# Reading a nanobody interface, swap by swap

The target is a transporter from Pseudomonadota, possibly a single domain of it, and the binder is a 115-residue nanobody. All structures and outcomes here are computed predictions, with nothing measured in a lab.

Target sequence: MFRFTAQQAGLLAALSFAASAAFAAGDEAIATDRPDFVESSNVVGRSRIQVETSALLERDGSGSGGARSRVLSMPTLLRIGAGDAFELRVETDGRGIAHARDASGQRSTQAAWNDTAVGLKWHAADGGGVAPSVGVLLHADLASGSQAVRGQGVRPSLRVVGEWEFDGGYSLGVMPGVGVERNEDGRRYRYGILGLVVGKELGENLRGFAELALPKIARVRDGGTEATLDVGVAWLLSDSVQLDTMLARGLNRRTPDLAWTIGLSFKY

Starting nanobody: QLQLVESGGGLVQAGGSMRLSCAASYNFSSYTVGWHRQAPGKQRELVAKIFFDNIDYADSVKGRFTISRDNTKNTVYLQMNSLKVEDTAVYYCAAMGWRTGITKWGQGTQVTVSS

Folding the sequences together gives this model.
Amino acid sequence: MFRFTAQQAGLLAALSFAASAAFAAGDEAIATDRPDFVESSNVVGRSRIQVETSALLERDGSGSGGARSRVLSMPTLLRIGAGDAFELRVETDGRGIAHARDASGQRSTQAAWNDTAVGLKWHAADGGGVAPSVGVLLHADLASGSQAVRGQGVRPSLRVVGEWEFDGGYSLGVMPGVGVERNEDGRRYRYGILGLVVGKELGENLRGFAELALPKIARVRDGGTEATLDVGVAWLLSDSVQLDTMLARGLNRRTPDLAWTIGLSFKY
Amino acid sequence: QLQLVESGGGLVQAGGSMRLSCAASYNFSSYTVGWHRQAPGKQRELVAKIFFDNIDYADSVKGRFTISRDNTKNTVYLQMNSLKVEDTAVYYCAAMGWRTGITKWGQGTQVTVSS
């Protein structure tokens, strides 16, 4: 018999409650944080709940000695409005399935549950003139996953996002941040975060974007910098449902060569 | 960034009609545009919204109010017919960009319905 951790059970209960609350309102069109790395500057709103879920395939074929891997996971974000200016967040990559081939040619398959993060988002400024709309995100990654993939201890991060909208259907997002991680020896280290995204309306219910994402800016001794170049599209299926996809290309050896995600998001 | 200006409010007798306008500083055809109202001592409520061809109305105004859009003029309208005293409120235009979720509000226009 398979046992859930207390945090995995809590996440499932929270998602069930969120689904029950979805009948309360629906007067604003959905605006998602996914699929891009740069988060939106706005919260989902009072009495609103939004689920952004997806499948993600990451591939890395540039390991030493011909080593390669493929990881399939289910990134999911639950966003719960807490008044007009705040939002509670629960996030996980969910179930992961990894296929790997080591340098000697030996193959393996492993399944695991990824860590859960909890967070708070604050809509700090509406913007105007040249000033951006500003959001602030505080997250904590928890050591809640399966032992094979779980991080060590609580790993906090802080991100600040500024967003602008322009004539012609263009948008710009800039998201600096900082976090704390632990290496294999348990030593804490700080890392930087940076995201830059340009968005464009492509059609009636269709938008695209291109993005530079640096989820980790760190010294080599701390695992080095991770970077991707991302492109994606999103399609509104209704005021409350979005379908999206993104392709990400790793810019160095520390980043998976290629990642592809397809996602579906719901606002209740 | 987007600027919204409401116009068309004023005093009208019950049973009368009035048209409100919300003019945007640039093209906002991809925005969700809504009319909201706030009567004295009450919470702001959505009256009507339009997103492309999707139109929605509050139950209290269905059949009396019509929202429409003229993209050549960057303007959204609210035609209010068969006005009642309880329709008295400050009416606000709001536009929300789908891509970022950024919402911009106008300054509001007073509508007063006298008996």

Numbering runs sequentially along each chain, without an antibody scheme.

The starting design sits on a largely acidic patch of strands and loops. In its third binding loop, CDR3, Trp98 lies against target residues including Leu206, Arg207 and Leu236, while Arg99 forms a salt bridge with target Glu201. CDR1 reaches the target's Glu165 to Asp167 stretch, and CDR2 meets target Asp27, Glu204 and Leu236. Each trial alters the best design so far, called the parent, and is ranked against it.

## Trial 1: Thr100 to Asn

Binder Thr100 rests against target Glu163 and Glu165, hydrogen bonding to the latter and, through its backbone, to target Asn42. The Asn variant is predicted to bind less tightly than the parent and is dropped. It cannot be placed reliably, so we can only guess that threonine's compact, branched shape fits better.

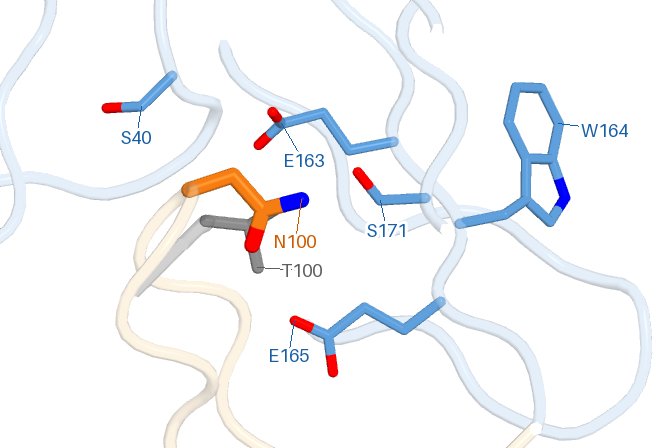
Thr100 to Asn, with the old side chain gray, the new one orange, and target residues including Glu163 and Glu165 blue. Here and below, any dashes link polar atoms that lie close in one sampled model; the text follows the consensus of the predictions, so the two can differ.

## Trial 2: Thr32 to Leu and Phe51 to His

Binder Thr32 in CDR1 grazes target Ala29, and Phe51 in CDR2 leans on target Leu236. For this pair, the model expects binding to rise sharply, and the variant becomes the parent.

Leu32 packs against target Glu28 and Ala29, while His51 hydrogen bonds to target Asp239. Leucine plausibly fills space, and histidine offers a donor that phenylalanine lacks, but neither can be credited alone.

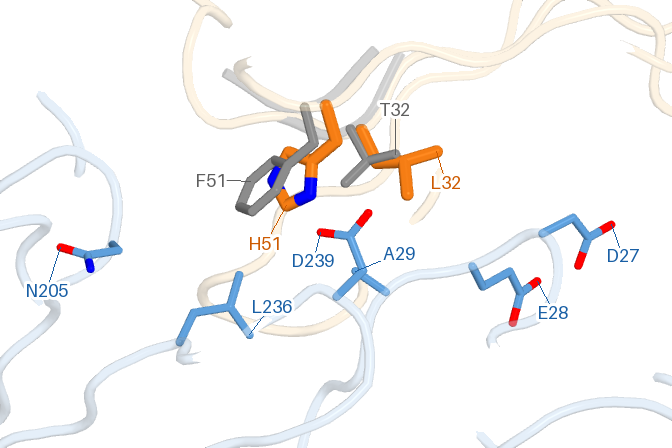
Thr32 to Leu and Phe51 to His, near target Glu28, Ala29, Leu236 and Asp239.

## Trial 3: Phe52 to Leu

Binder Phe52 lies against target Glu204. With Leu, predicted binding is comparable to the parent's, so Phe stays. Leucine touches target Glu204 and Asn205, suggesting that this contact needs no aromatic ring.

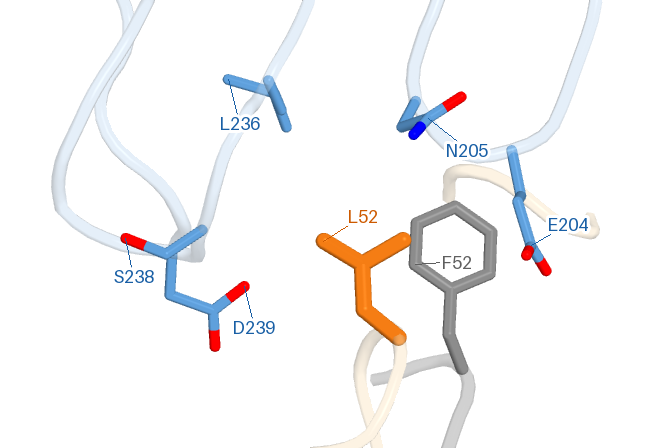
Phe52 to Leu, beside target Glu204 and Asn205.

## Trial 4: Arg99 to Thr

In the current parent, binder Arg99 packs against target Arg207. With Thr there, the modelled complex is more stable, and the swap is carried forward. Thr99 touches target Glu201 and Arg207, and its backbone hydrogen bonds to the latter. A small, neutral residue probably sits more comfortably beside that positive charge.

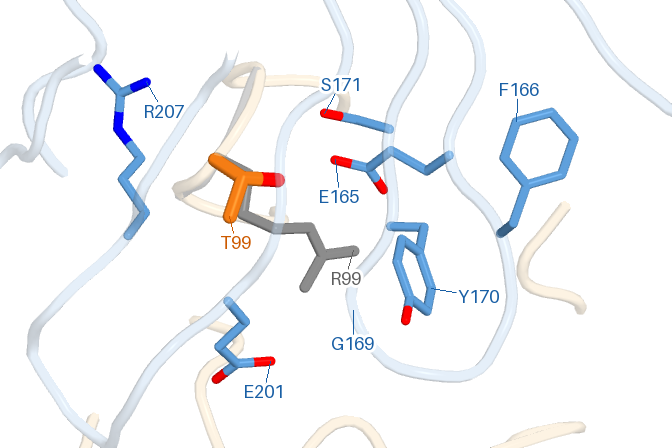
Arg99 to Thr, among target Glu165, Glu201 and Arg207.

## Trial 5: Met96 to Lys and Thr99 to Lys

Binder Met96 covers target Glu28 and Ala29, while Thr99 meets target Glu201 and Arg207. Introducing both lysines greatly decreases predicted affinity, and the parent stands.

Lys96 and Lys99 form salt bridges with target Glu28 and Glu163 respectively. But Lys99 also approaches target Arg207, and binder His51 loses its hydrogen bond to target Asp239. Repulsion and lost contacts may outweigh the new pairings.

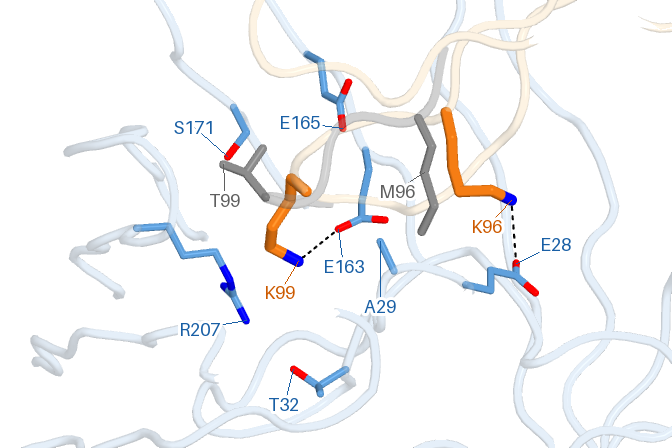
Met96 to Lys and Thr99 to Lys, with target Glu28, Glu163 and Arg207.

## Trial 6: Tyr31 to Glu

Binder Tyr31 hydrogen bonds to target Glu165. The Glu variant is expected to bind less tightly, so Tyr remains. The new carboxylate lies near target Glu165 and Glu201, and repulsion likely costs more than a new salt bridge from binder Lys104 to target Glu165 returns.

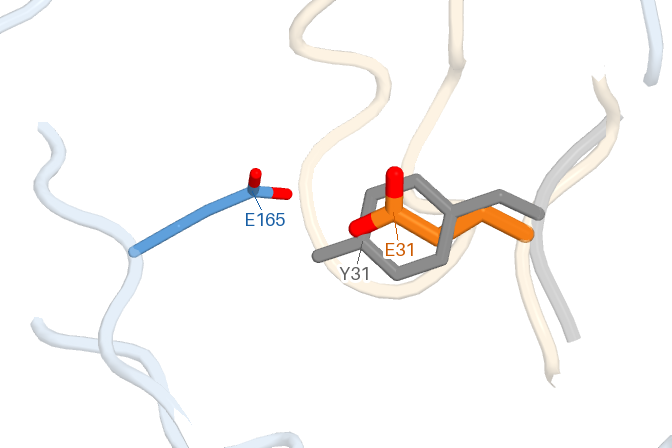
Tyr31 to Glu, next to target Glu165.

## Trial 7: Gly97 to Asp and Trp98 to Tyr

Binder Gly97 only brushes target Glu165, whereas Trp98 spreads over target Asn205, Leu206, Arg207 and Leu236. The model expects binding to fall steeply, and neither swap is kept. No dependable pose emerges. An acid near Glu165 and a smaller ring are both plausible causes, and this trial cannot separate them.

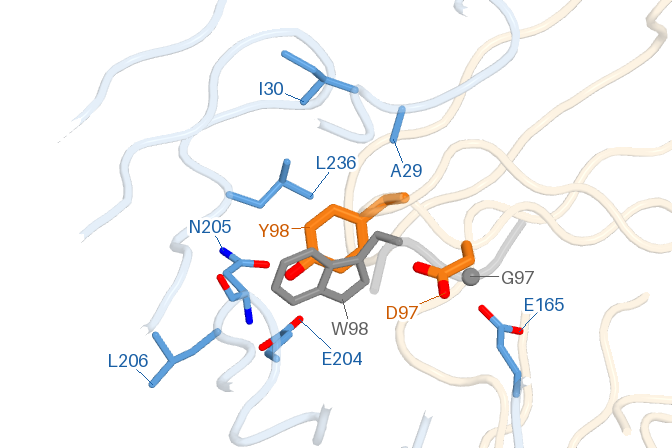
Gly97 to Asp and Trp98 to Tyr, overlaid on the parent's pose near target Glu165, Leu206 and Leu236.

## Trial 8: Gly101 to Leu and Ile102 to Asp

Binder Gly101 makes a backbone hydrogen bond to target Asn42, and Ile102 nestles against target Ser133, Glu163 and Glu165. Predicted engagement is greatly reduced, so the parent is retained. The variant's position is uncertain, but Asp102 would face two glutamates, and Leu101 might crowd the loop.

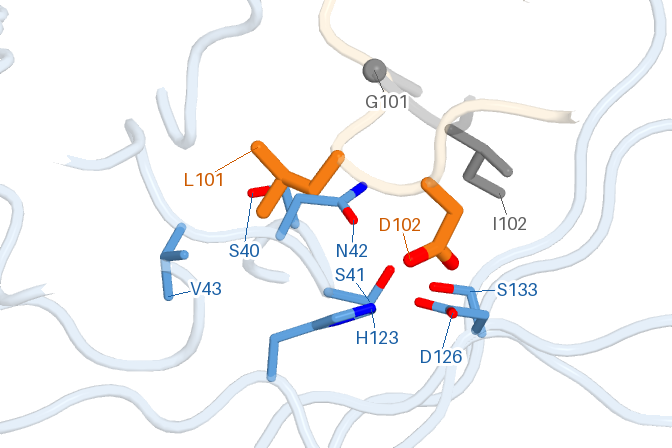
Gly101 to Leu and Ile102 to Asp, overlaid on the parent's pose near target Asn42 and Ser133.

## Trial 9: Thr99 to Ser

Binder Thr99 contacts target Glu201 and Arg207. With Ser, the computed complex is about as stable as before, and Thr stays. Serine preserves the packing and backbone hydrogen bond with Arg207, so threonine's methyl group seems dispensable.

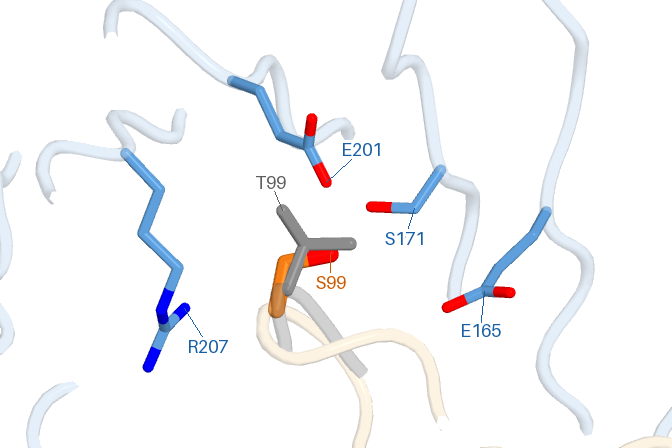
Thr99 to Ser, beside target Glu201 and Arg207.

## Trial 10: His51 to Leu and Phe52 to Gly

Binder His51 hydrogen bonds to target Asp239, and Phe52 rests on target Glu204. These swaps decrease predicted affinity and are discarded. Both new residues scarcely reach the target. Binder Lys49 gains a salt bridge to Asp239, apparently too little to replace the lost bond and packing.

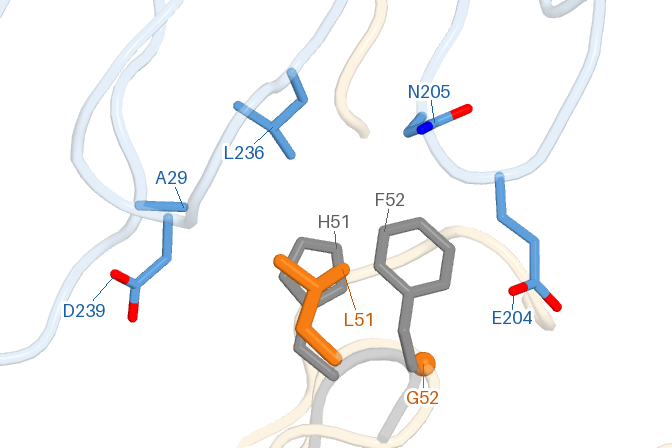
His51 to Leu and Phe52 to Gly, near target Glu204, Leu236 and Asp239.

## Trial 11: Ile102 to Phe

Binder Ile102 sits against target Ser133, Glu163 and Glu165. The Phe variant is predicted to bind less tightly, so Ile remains. The ring touches the same residues, and contacts even appear elsewhere, leaving the result unexplained. Shape may matter here.

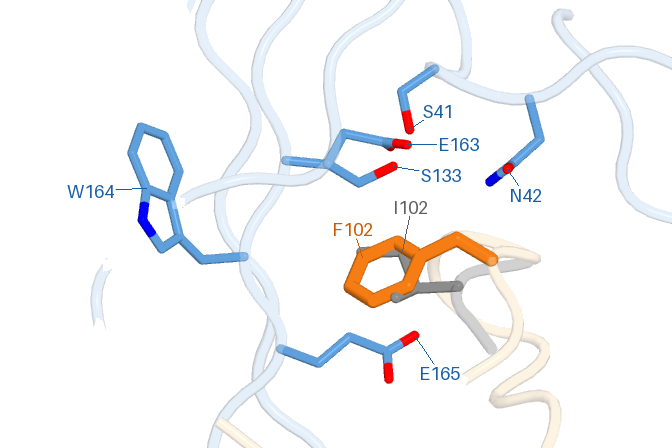
Ile102 to Phe, with target Ser133, Glu163 and Glu165.

## Trial 12: Gly97 to Asn

Binder Gly97 makes only glancing contact with target Glu165. For Asn, the model expects binding to rise, making this variant the parent.

Asn97 hydrogen bonds to Glu165. Binder Thr100 gives up its own bond to that residue, and Thr99 loses its contact with target Glu201 and its backbone bond to target Arg207. A neutral donor at position 97 seems worth the trade.

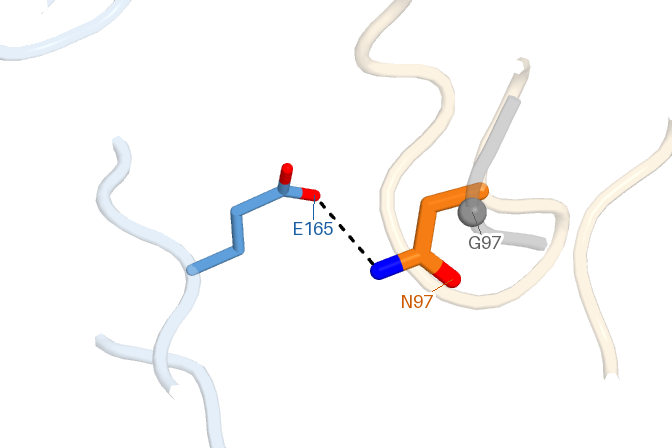
Gly97 to Asn, beside target Glu165.

## Trial 13: Tyr31 to Lys and Phe52 to Asn

Binder Tyr31 now both packs against and hydrogen bonds to target Glu165, while Phe52 touches target Glu204. Modelled engagement is reduced, and the pair is set aside. Lys31 forms a salt bridge with target Glu201, and Asn52 adds a hydrogen bond to target Asn205. These may not repay the loss of tyrosine's hold on Glu165, though either swap could be responsible.

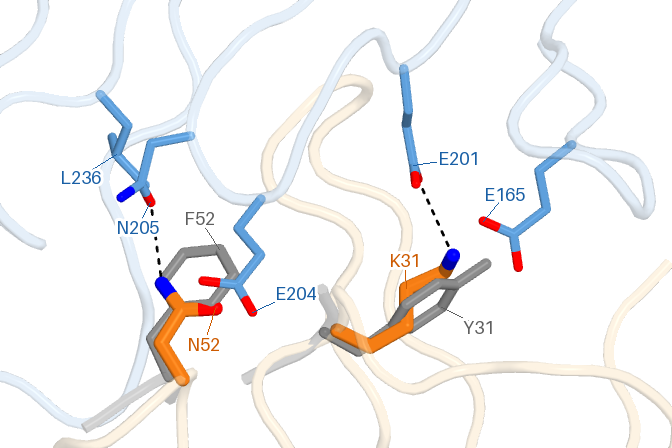
Tyr31 to Lys and Phe52 to Asn, near target Glu165, Glu201, Glu204 and Asn205.

## Trial 14: Tyr26 to Leu and Gly101 to Asp

Binder Tyr26 lies across target Phe166 and Asp167, and the Gly101 backbone bonds to target Asn42. With both swaps, the predicted complex is less stable, so the parent stands. Leu26 loses contact with Phe166, while Asp101 keeps the backbone bond and adds a hydrogen bond to target Ser40. Lost aromatic packing or a partly buried charge could explain the decline.

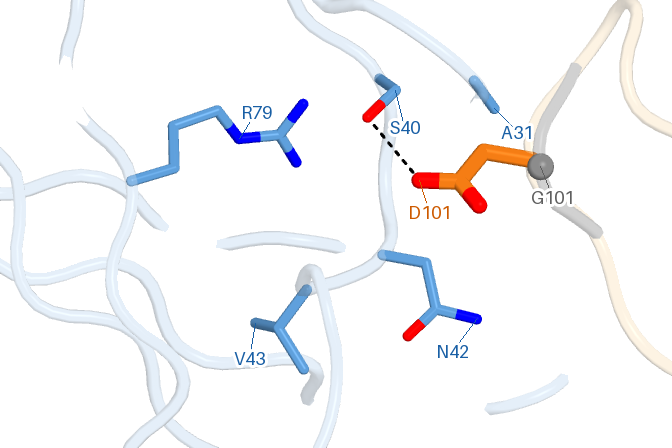
Gly101 to Asp, among target Ala31, Ser40 and Asn42.

## Trial 15: Tyr26 to Arg and Phe52 to Leu

Binder Tyr26 contacts target Phe166 and Asp167, and Phe52 contacts target Glu204. Introducing this pair lowers predicted affinity, and neither is kept.

Leu52 still touches Glu204. Arg26 forms a salt bridge with Asp167 but leaves Phe166, and binder Gln1 and Tyr31 lose hydrogen bonds. Since Leu52 alone made little difference in an earlier parent, Arg26 is the likelier cause.

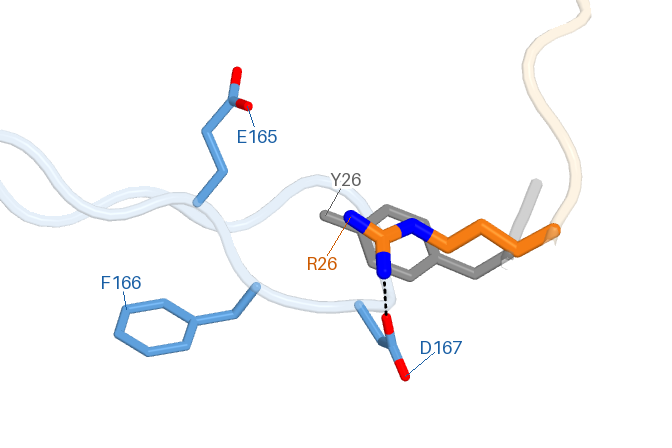
Tyr26 to Arg, near target Glu165, Phe166 and Asp167.

## Trial 16: Ser30 to Arg and Leu32 to Lys

Binder Ser30 hydrogen bonds to target Glu201, and Leu32 covers target Glu28 and Ala29. The variant is expected to bind far less tightly and is dropped. Arg30 and Lys32 form salt bridges with target Glu201 and Asp239 respectively, but leucine's packing disappears and binder His51 no longer packs against Asp239. The charges probably disrupt a close fit.

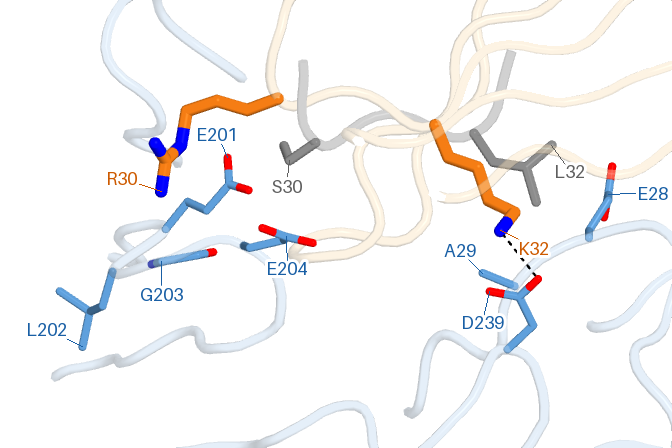
Ser30 to Arg and Leu32 to Lys, with target Glu28, Ala29, Glu201 and Asp239.

## Trial 17: Asn27 to Arg

Binder Asn27 just skims target Asp167. For Arg, the model expects binding to hold, and the parent is unchanged. Arginine finds no lasting partner on the target, suggesting a peripheral position.

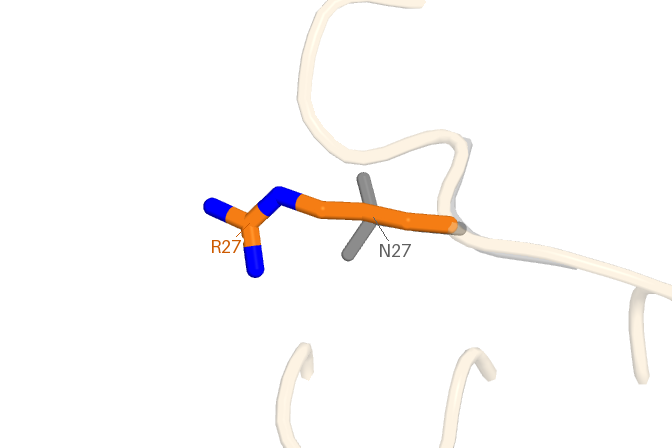
Asn27 to Arg, with no target residue close enough to draw.

## The best design and what the target wants

The trial 12 variant ranks highest, with far better predicted binding than the start and a confidently modelled interface. It carries Thr32 to Leu, Phe51 to His, Gly97 to Asn and Arg99 to Thr.

Final nanobody: QLQLVESGGGLVQAGGSMRLSCAASYNFSSYLVGWHRQAPGKQRELVAKIHFDNIDYADSVKGRFTISRDNTKNTVYLQMNSLKVEDTAVYYCAAMNWTTGITKWGQGTQVTVSS

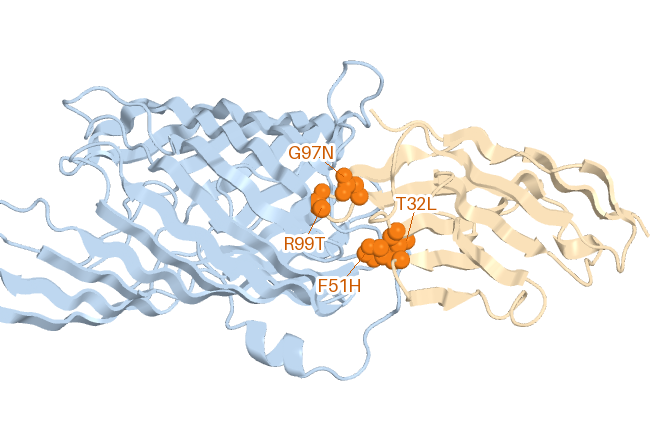
The final complex, with the target pale blue, the binder pale orange and side chains that differ from the start as orange spheres.

In the binder's CDR3, the predictions favor a neutral donor at 97 for target Glu165, a small uncharged residue at 99 beside target Arg207, Thr over Asn at 100, and Ile over Phe at 102. In CDR1, Tyr31 supplies another neutral donor to Glu165.

Evidence from paired swaps is less direct. It supports keeping binder Trp98 against target Leu206 and Leu236, Tyr26 against target Phe166, hydrophobic Leu32 and Met96 over target Glu28 and Ala29, His51 bonded to target Asp239, and Gly101 beside target Asn42. Binder position 52 accepts either Phe or Leu.

The predictions disfavor adding acids near the target's glutamates, and also trading packed side chains for Lys or Arg: every variant whose new positive residue formed a salt bridge ranks below its parent. Acidic as this surface is, the modelled preference is for close packing and neutral hydrogen bond donors.